The target is VapC, an archaeal ribonuclease from a family best known as the toxins of toxin-antitoxin systems. The site consists of helical surface and neighbouring loops, where nonpolar side chains lie among many charged ones. The binder is a nanobody, numbered sequentially along its chain rather than by an antibody scheme.

Target sequence: MLVDSFAWLEYFMGTEKGERVKEVVESNIKLYTSPIVIAEIYSKSLRTDGRAEERRDFIVKRCAIIPIDEEIAVESAKIHAEAKKSMGDFGLADAFVLASARFKNVKVLTGDPHFKDFLESIML

Starting nanobody sequence: EVQLVESGGGLVQPGGSLRLSCAASGFLLSLFHMSWVRQAPGKGLEWIGRIGYFGRTEYNPSLKSLVTISRDNSKNTLYLQMNSLRAEDTATYYCARHAFIGLEMDYWGQGTTVTVSS

This is the structural model for those sequences.
Amino acid sequence: MLVDSFAWLEYFMGTEKGERVKEVVESNIKLYTSPIVIAEIYSKSLRTDGRAEERRDFIVKRCAIIPIDEEIAVESAKIHAEAKKSMGDFGLADAFVLASARFKNVKVLTGDPHFKDFLESIML
Amino acid sequence: EVQLVESGGGLVQPGGSLRLSCAASGFLLSLFHMSWVRQAPGKGLEWIGRIGYFGRTEYNPSLKSLVTISRDNSKNTLYLQMNSLRAEDTATYYCARHAFIGLEMDYWGQGTTVTVSS
Repeated sequence: MLVDSFAWLEYFMGTEKGERVKEVVESNIKLYTSPIVIAEIYSKSLRTDGRAEERRDFIVKRCAIIPIDEEIAVESAKIHAEAKKSMGDFGLADAFVLASARFKNVKVLTGDPHFKDFLESIML
Repeated sequence: EVQLVESGGGLVQPGGSLRLSCAASGFLLSLFHMSWVRQAPGKGLEWIGRIGYFGRTEYNPSLKSLVTISRDNSKNTLYLQMNSLRAEDTATYYCARHAFIGLEMDYWGQGTTVTVSS
């Protein structure tokens, strides 16, 4: 299962949706993350409460990192171009997350509405 | 405009092999799940198999030993290799695209007819 930035933020902030993420994080389920997700969490943490290094350390100890190579980057670009035909605000970061999940054949744990109808999504 | 055009059908003897093609236009094959489906005369649709992201395949268990699905992304073309053909493999063969979101098949080709006969 790939945990995205939305799900991680809910978890770290202790929200209601974060309780569902906690159940997964505290389980023995194999978890993945992306360098894009790590970057988004680090940046957000620096801009809010400064706990960026603490959260990064937790994520990299709990998750296997799916590296971003040229193949994933090109696949992300293709997904982004196709998704924007129907979802004009579908971000490139969303496309990286989806490409990474497809590469590992895993689902994305997210609360982001852009993922609502994708087969790869588990919605919070 | 999304289009799917099957070709390669025809008459083949029992025990023979045949490779069907599906030329796609208006979309990138690699971004979609693609299925092969067949319909024998007087019968319903039978799902043969699917190729999806990163070339992963899944087959109807009853046909798995007889068929191989592949694609060439540079030609935007899907293939169905069929081996050890029998009279009951006589059918119209369709390629179909699954929706970008969801599981439904949203575009179909016109089909190509395979006849297995002496």

All structures and outcomes described here are computed predictions, and none has been tested by experiment.

In the starting design, CDR1 residues L28, L31 and F32 lie along the target helix bearing K78, I79 and E82. In CDR2, Y53, F54 and R56 gather around target R102 and F103. In CDR3, F100 meets target E82, A83 and F118, while I101 and L103 follow the target loop from D117 to L119. Each trial alters the best nanobody so far, the incumbent, and is compared with it.

Trial 1 substitutes L to V at position 103 in CDR3, and our model estimates that binding is essentially unchanged. Both side chains rest against target L119, so the extra reach of leucine appears unnecessary for this nonpolar contact. The starting design remains the incumbent.

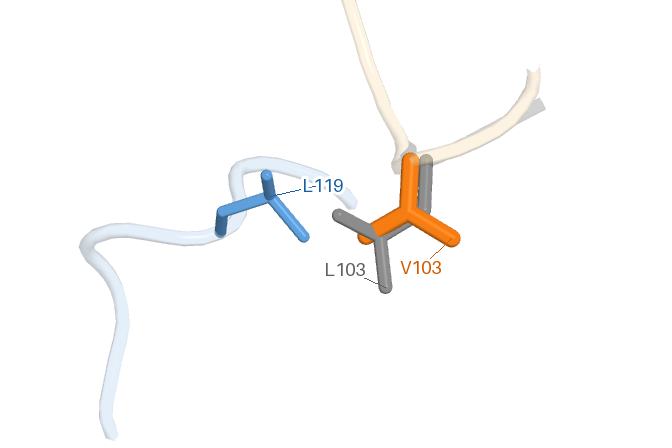
L to V at position 103 beside target L119, with the old side chain gray, the new one orange and target residues blue. Each close-up shows one of several predicted models, with close polar atoms joined by dashes; the text follows the consensus of the predictions, so the two can differ.

Trial 2 combines F to E at position 54 in CDR2 with L to M at position 103. Predicted binding worsens greatly. In the incumbent, F54 lies against target E71, E75, R102 and F103, and binder L103 touches target L119. The variant cannot be placed reliably. A carboxylate near the target's glutamates is a plausible liability, although the substitutions are not separated.

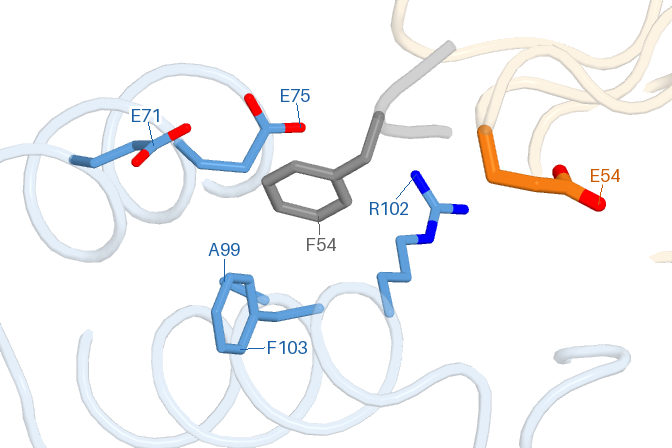
F to E at position 54, with target E71, E75, R102 and F103.

Trial 3 pairs Y to F at position 53 in CDR2 with I to A at position 101 in CDR3. Our calculations indicate that the pair favors complex formation. F53 loses the tyrosine's hydrogen bond to target R102 but stays against that residue. A101 keeps the contacts with target D117 and F118 and adds a main-chain hydrogen bond to the backbone of target L119. A smaller side chain may let the loops approach more closely, though neither substitution can be credited alone. Both are carried forward.

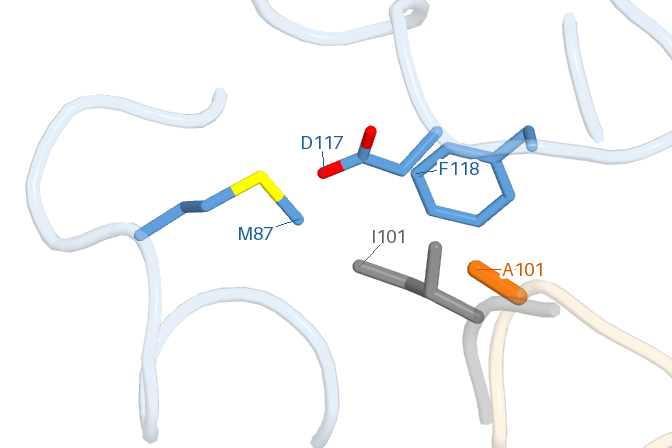
I to A at position 101, with target M87, D117 and F118.

In trial 4, F to K at position 32 in CDR1 and F to L at position 100 in CDR3 leave the modelled hold on the target much looser. Both incumbent rings contact target E82. F100 also meets target A83 and F118, and its backbone hydrogen-bonds to target R102. No dependable arrangement emerges for the variant, so the loss of broad aromatic surfaces is only a possible cause. The incumbent stands.

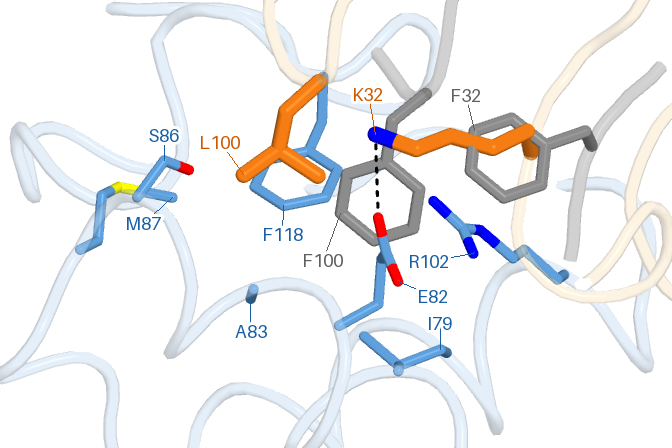
F to L at position 100 and F to K at position 32, with target E82, A83, R102 and F118.

Trial 5 substitutes L to R at position 31 in CDR1, which our model estimates sharply diminishes binding. L31 sits against target K78, I79 and E82, where it can cover the isoleucine and the aliphatic stems of its charged neighbours. The variant's binding geometry is uncertain, but arginine may be too long and too polar for this spot, even with a glutamate nearby. Leucine stays.

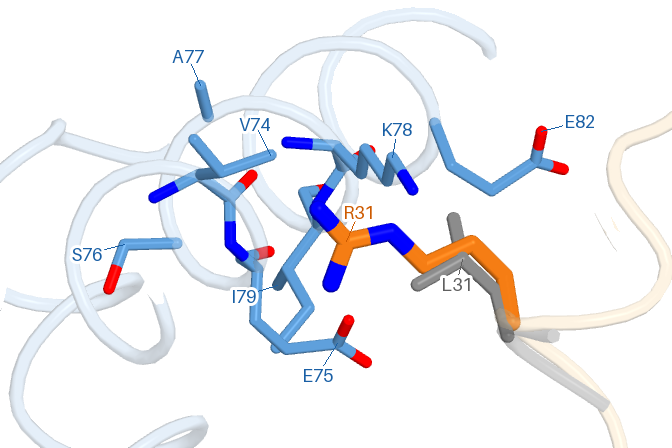
L to R at position 31, overlaid on the earlier design's pose, with target E75, K78, I79 and E82.

In trial 6, predicted binding with F to H at position 54 worsens greatly. The model gives no trustworthy placement from which to follow the former contacts with target E71, E75, R102 and F103. This single substitution shows that the position is sensitive in its own right. Histidine retains a ring but is smaller and more polar, suggesting that the patch needs the hydrophobic surface of phenylalanine, which is kept.

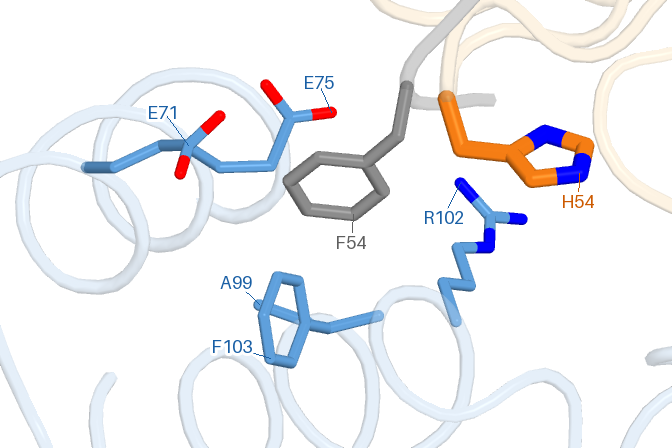
F to H at position 54, overlaid on the earlier design's pose, with target E71, E75, R102 and F103.

Trial 7 introduces F to Q at position 53 and F to N at position 100. Our calculations indicate that they strongly disfavor complex formation. Polar amides replace the ring against target R102 and the ring against target E82, A83 and F118, and the resulting complex is poorly defined. Amides probably cover these surfaces less well and cost more to strip of water. Neither is retained.

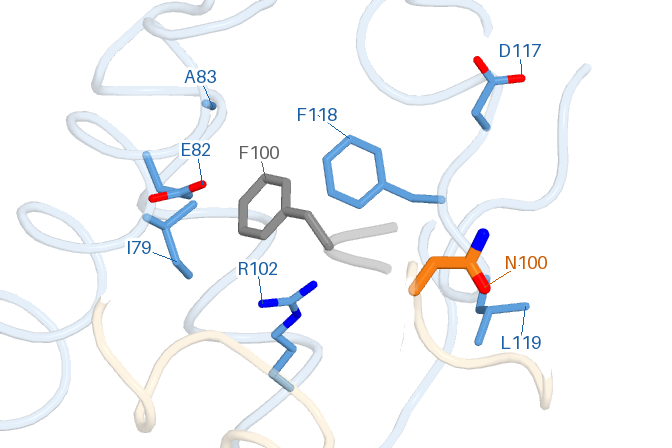
F to N at position 100, overlaid on the earlier design's pose, with target E82, A83, R102 and F118.

In trial 8, L to V at position 28 in CDR1 and F to Y at position 100 leave the predicted hold far looser. Valine may fall short of target K78, which L28 touches, and the added hydroxyl may fit badly near target A83 and F118. Without a reliable structure of the variant, both ideas remain conjecture. The incumbent is unchanged.

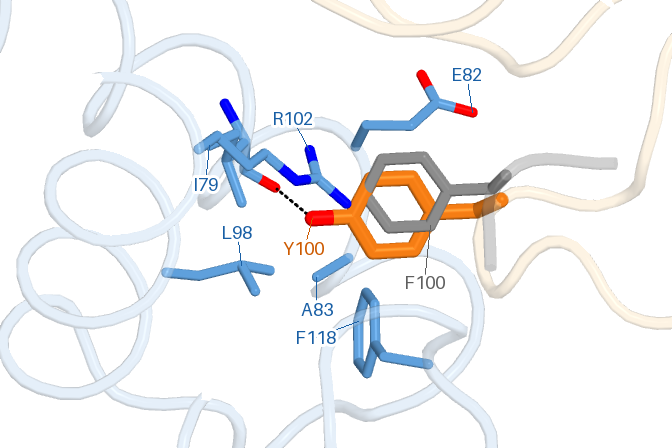
F to Y at position 100, with target I79, E82, A83, L98 and F118.

Trial 9 combines F to Y at position 53 with F to I at position 100. Our model estimates that binding is greatly diminished, and the pair is dropped. The variant has no well-determined orientation on the target. Since tyrosine at 53 is accommodated beside target R102 in the starting design, suspicion falls on isoleucine, whose branched shape may not reproduce the ring's fit against target E82, A83 and F118.

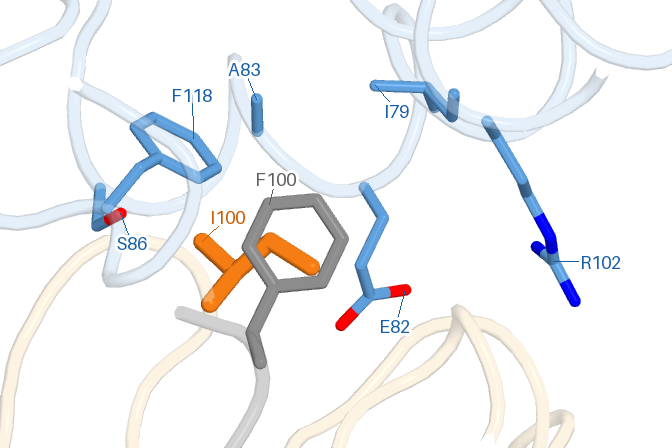
F to I at position 100, with target I79, E82, A83 and F118.

In trial 10, predicted binding with L to V at position 31 improves greatly. Valine preserves the contacts with target K78, I79 and E82, and the backbone of binder G26 gains a hydrogen bond to target K85. A shorter nonpolar side chain may allow CDR1 to settle better against the helix, an interpretation that also fits the poor result with arginine. This variant becomes the incumbent.

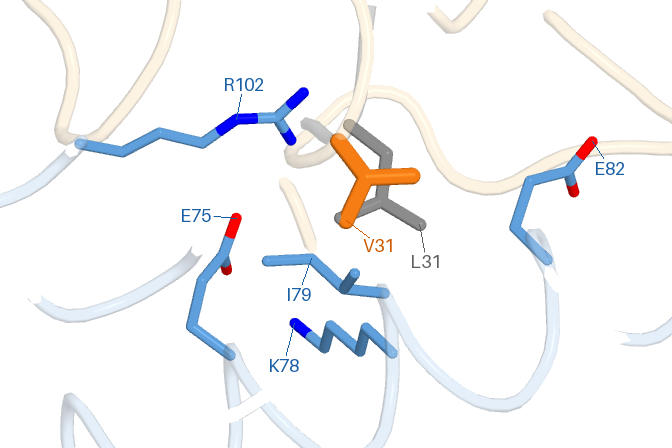
L to V at position 31, with target K78, I79, E82 and R102.

Trial 11 makes F to Y at position 32 and F to Y at position 53. Our calculations indicate that the pair disfavors complex formation. Both rings keep their contacts, while Y32 adds a hydrogen bond to target E82 and Y53 adds one to target R102. The contacts therefore do not explain the decline, although a new hydrogen bond need not repay the cost of displacing water. Both phenylalanines stay.

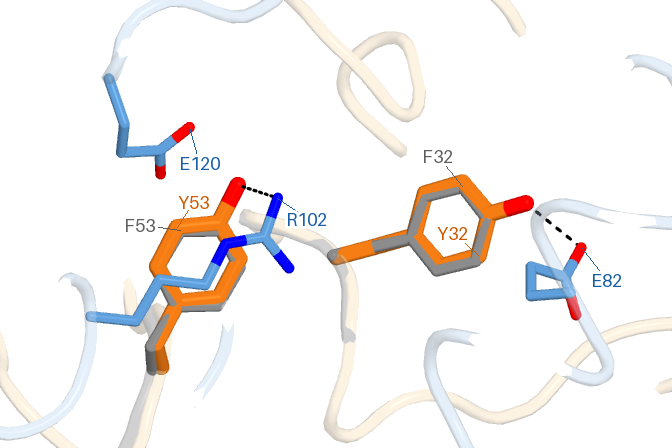
F to Y at positions 53 and 32, with target E82, R102 and E120.

In trial 12, L to F at position 28 and A to R at position 101 leave the modelled hold tighter. F28 lies against target K78, as leucine does. R101 gives up alanine's main-chain bond with target L119, but keeps target D117 and F118, reaches M87 and hydrogen-bonds to the backbone of K116. The backbone of binder V31 also gains a hydrogen bond to target R102. Arginine's long stem and polar tip plausibly suit these loops, but its share cannot be separated from that of F28. Both are carried forward.

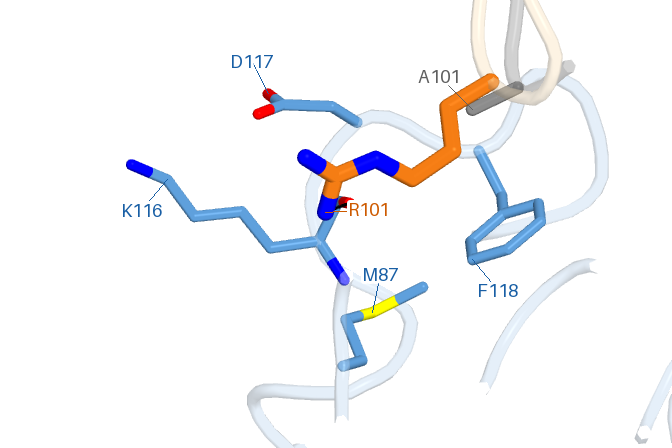
A to R at position 101, with target M87, K116, D117 and F118.

Trial 13 joins S to N at position 30 in CDR1 with F to I at position 100. Our model estimates that binding is much diminished. N30 maintains serine's hydrogen bond to target E75, whereas I100 keeps target E82 and A83 but loses F118. Binder F28 gains contact and a backbone hydrogen bond with target E82, without rescuing the variant. The lost aromatic pairing is the likelier cause, and the incumbent stands.

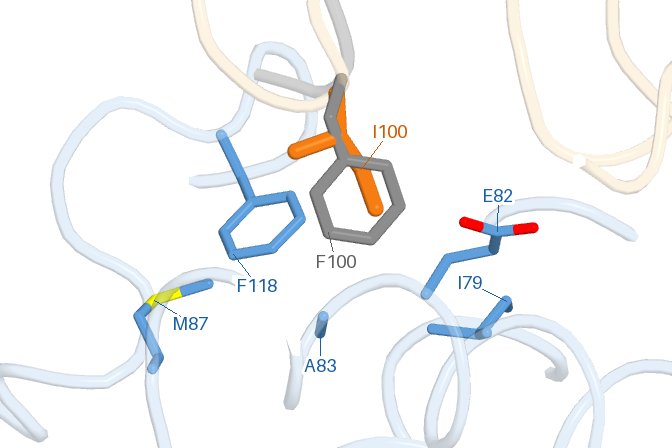
F to I at position 100, with target E82, A83, M87 and F118.

In trial 14, predicted binding with S to H at position 30 and F to K at position 54 worsens greatly. H30 still hydrogen-bonds to target E75 and also touches K78. K54 forms a salt bridge with target E71 and stays against F103, but loses the ring's contacts with E75 and R102. Alongside the glutamate and histidine variants at 54, this suggests that even a complementary charge is a poor exchange for nonpolar coverage. Neither substitution is kept.

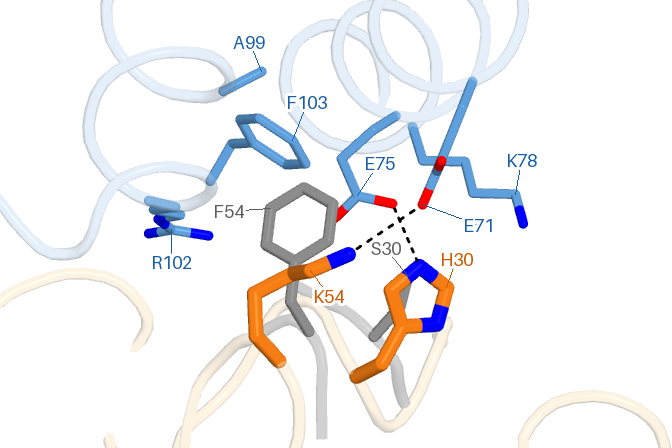
F to K at position 54 and S to H at position 30, with target E71, E75, K78, R102 and F103.

Trial 15 introduces R to Q at position 56 in CDR2 and F to M at position 100. Our calculations indicate that they strongly disfavor complex formation. Q56 loses the hydrogen bond to the backbone of target R102 and only grazes N105. M100 retains target E82, A83 and F118 and adds I79. Elsewhere, binder F28 engages target E82 and binder H33 meets target L119, but binder R101 loses its bond to target K116. Lost backbone anchors or methionine's flexibility may outweigh the added contacts. The incumbent remains.

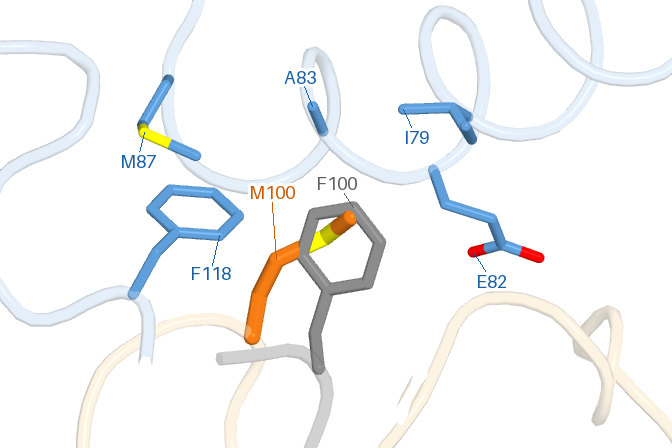
F to M at position 100, with target I79, E82, A83 and F118.

In trial 16, F to Y at position 53 leaves the predicted hold about as it was. The ring stays against target R102 while the hydroxyl hydrogen-bonds to target R102 and E120, perhaps merely replacing bonds to water. Phenylalanine is retained. This result points toward Y32 as the liability in trial 11 and A101 as the benefit in trial 3, although the surrounding sequences differ.

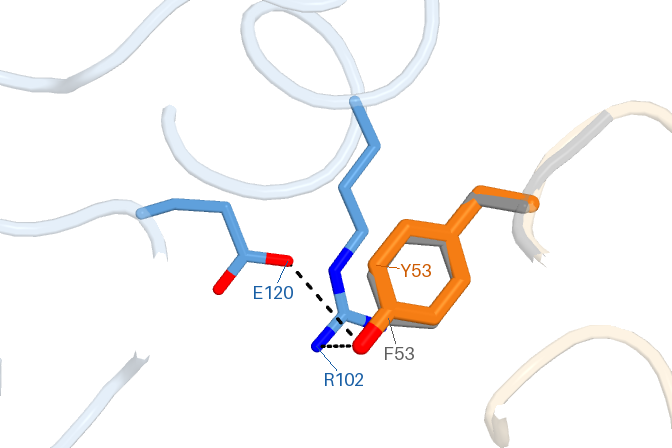
F to Y at position 53, with target R102 and E120.

Trial 17 pairs F to M at position 32 with F to V at position 53, which our model estimates sharply diminishes binding. M32 still touches target E82, and V53 target R102. Binder H33 even gains contact with target L119 and a hydrogen bond to E120, and binder G102 forms a main-chain bond with target D117. These contacts do not account for the loss, though flat rings may cover long charged side chains better than aliphatic groups do. The pair is discarded.

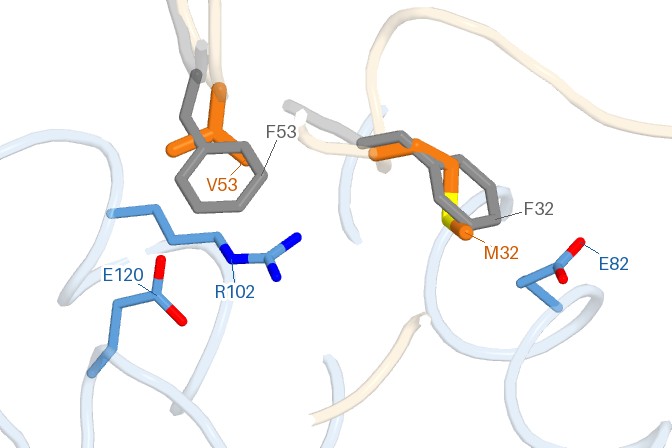
F to V at position 53 and F to M at position 32, with target E82, R102 and E120.

In trial 18, predicted binding with R to Y at position 56 and R to F at position 101 worsens. Y56 stays against target N105, and its hydrogen bond moves from the backbone of target R102 to that of F103. F101 keeps target M87, D117 and F118, but its ring cannot hydrogen-bond to K116. The backbone bonds from binder G26 to target K85 and binder V31 to target R102 also disappear. Loss of these polar links may explain the decline, and both arginines stay.

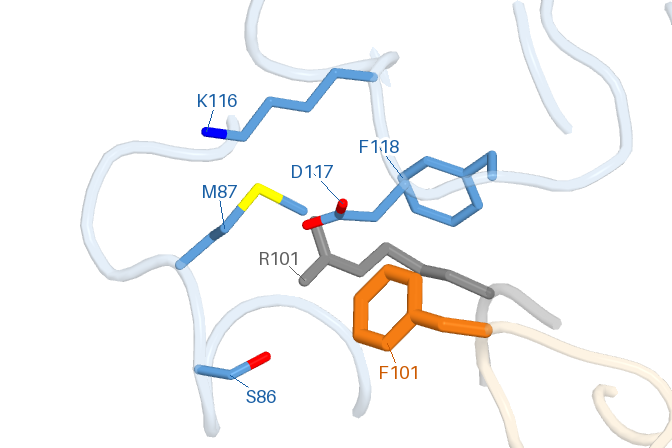
R to F at position 101, with target M87, K116, D117 and F118.

The best design overall is that of trial 12, which is predicted to bind far better than the start. It carries L to F at position 28, L to V at position 31, Y to F at position 53 and I to R at position 101.

Final nanobody sequence: EVQLVESGGGLVQPGGSLRLSCAASGFFLSVFHMSWVRQAPGKGLEWIGRIGFFGRTEYNPSLKSLVTISRDNSKNTLYLQMNSLRAEDTATYYCARHAFRGLEMDYWGQGTTVTVSS

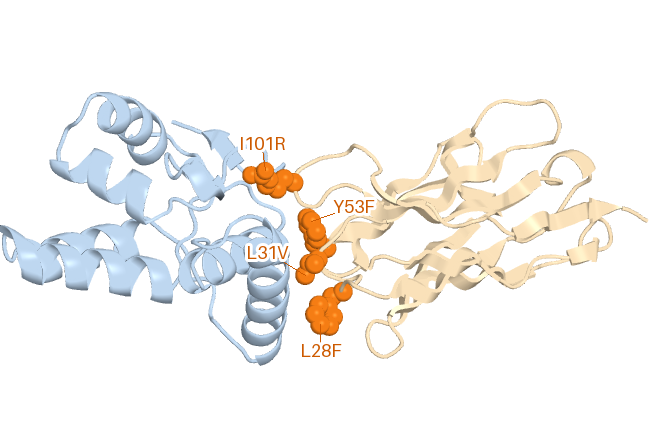
The whole final complex, with the target pale blue, the binder pale orange and side chains that differ from the start as orange spheres.

Despite the many charges at this site, the predictions favor a binder that covers the helices with closely fitting nonpolar side chains. The clearest preferences are a compact valine at 31, against target K78, I79 and E82, and phenylalanine at 54, against target E71, E75, R102 and F103. Phenylalanine also appears important at 100, beside target A83 and F118, since every variant replacing it fares much worse, though each carries a second substitution. Paired substitutions likewise support phenylalanine at 32 and an aromatic ring at 53, where phenylalanine and tyrosine perform alike.

Around this core, the favored design has arginines at 56 and 101 that hydrogen-bond to the target backbone, phenylalanine at 28 against target K78, and hydrogen bonds from binder G26 and S30 to target K85 and E75, respectively. Binder position 103 accepts leucine or valine. The predictions argue against a long charged residue at 31, polar or charged residues at 54, and trading the core rings for aliphatic or polar groups. An added hydrogen bond or salt bridge is not in itself a reason to expect tighter binding.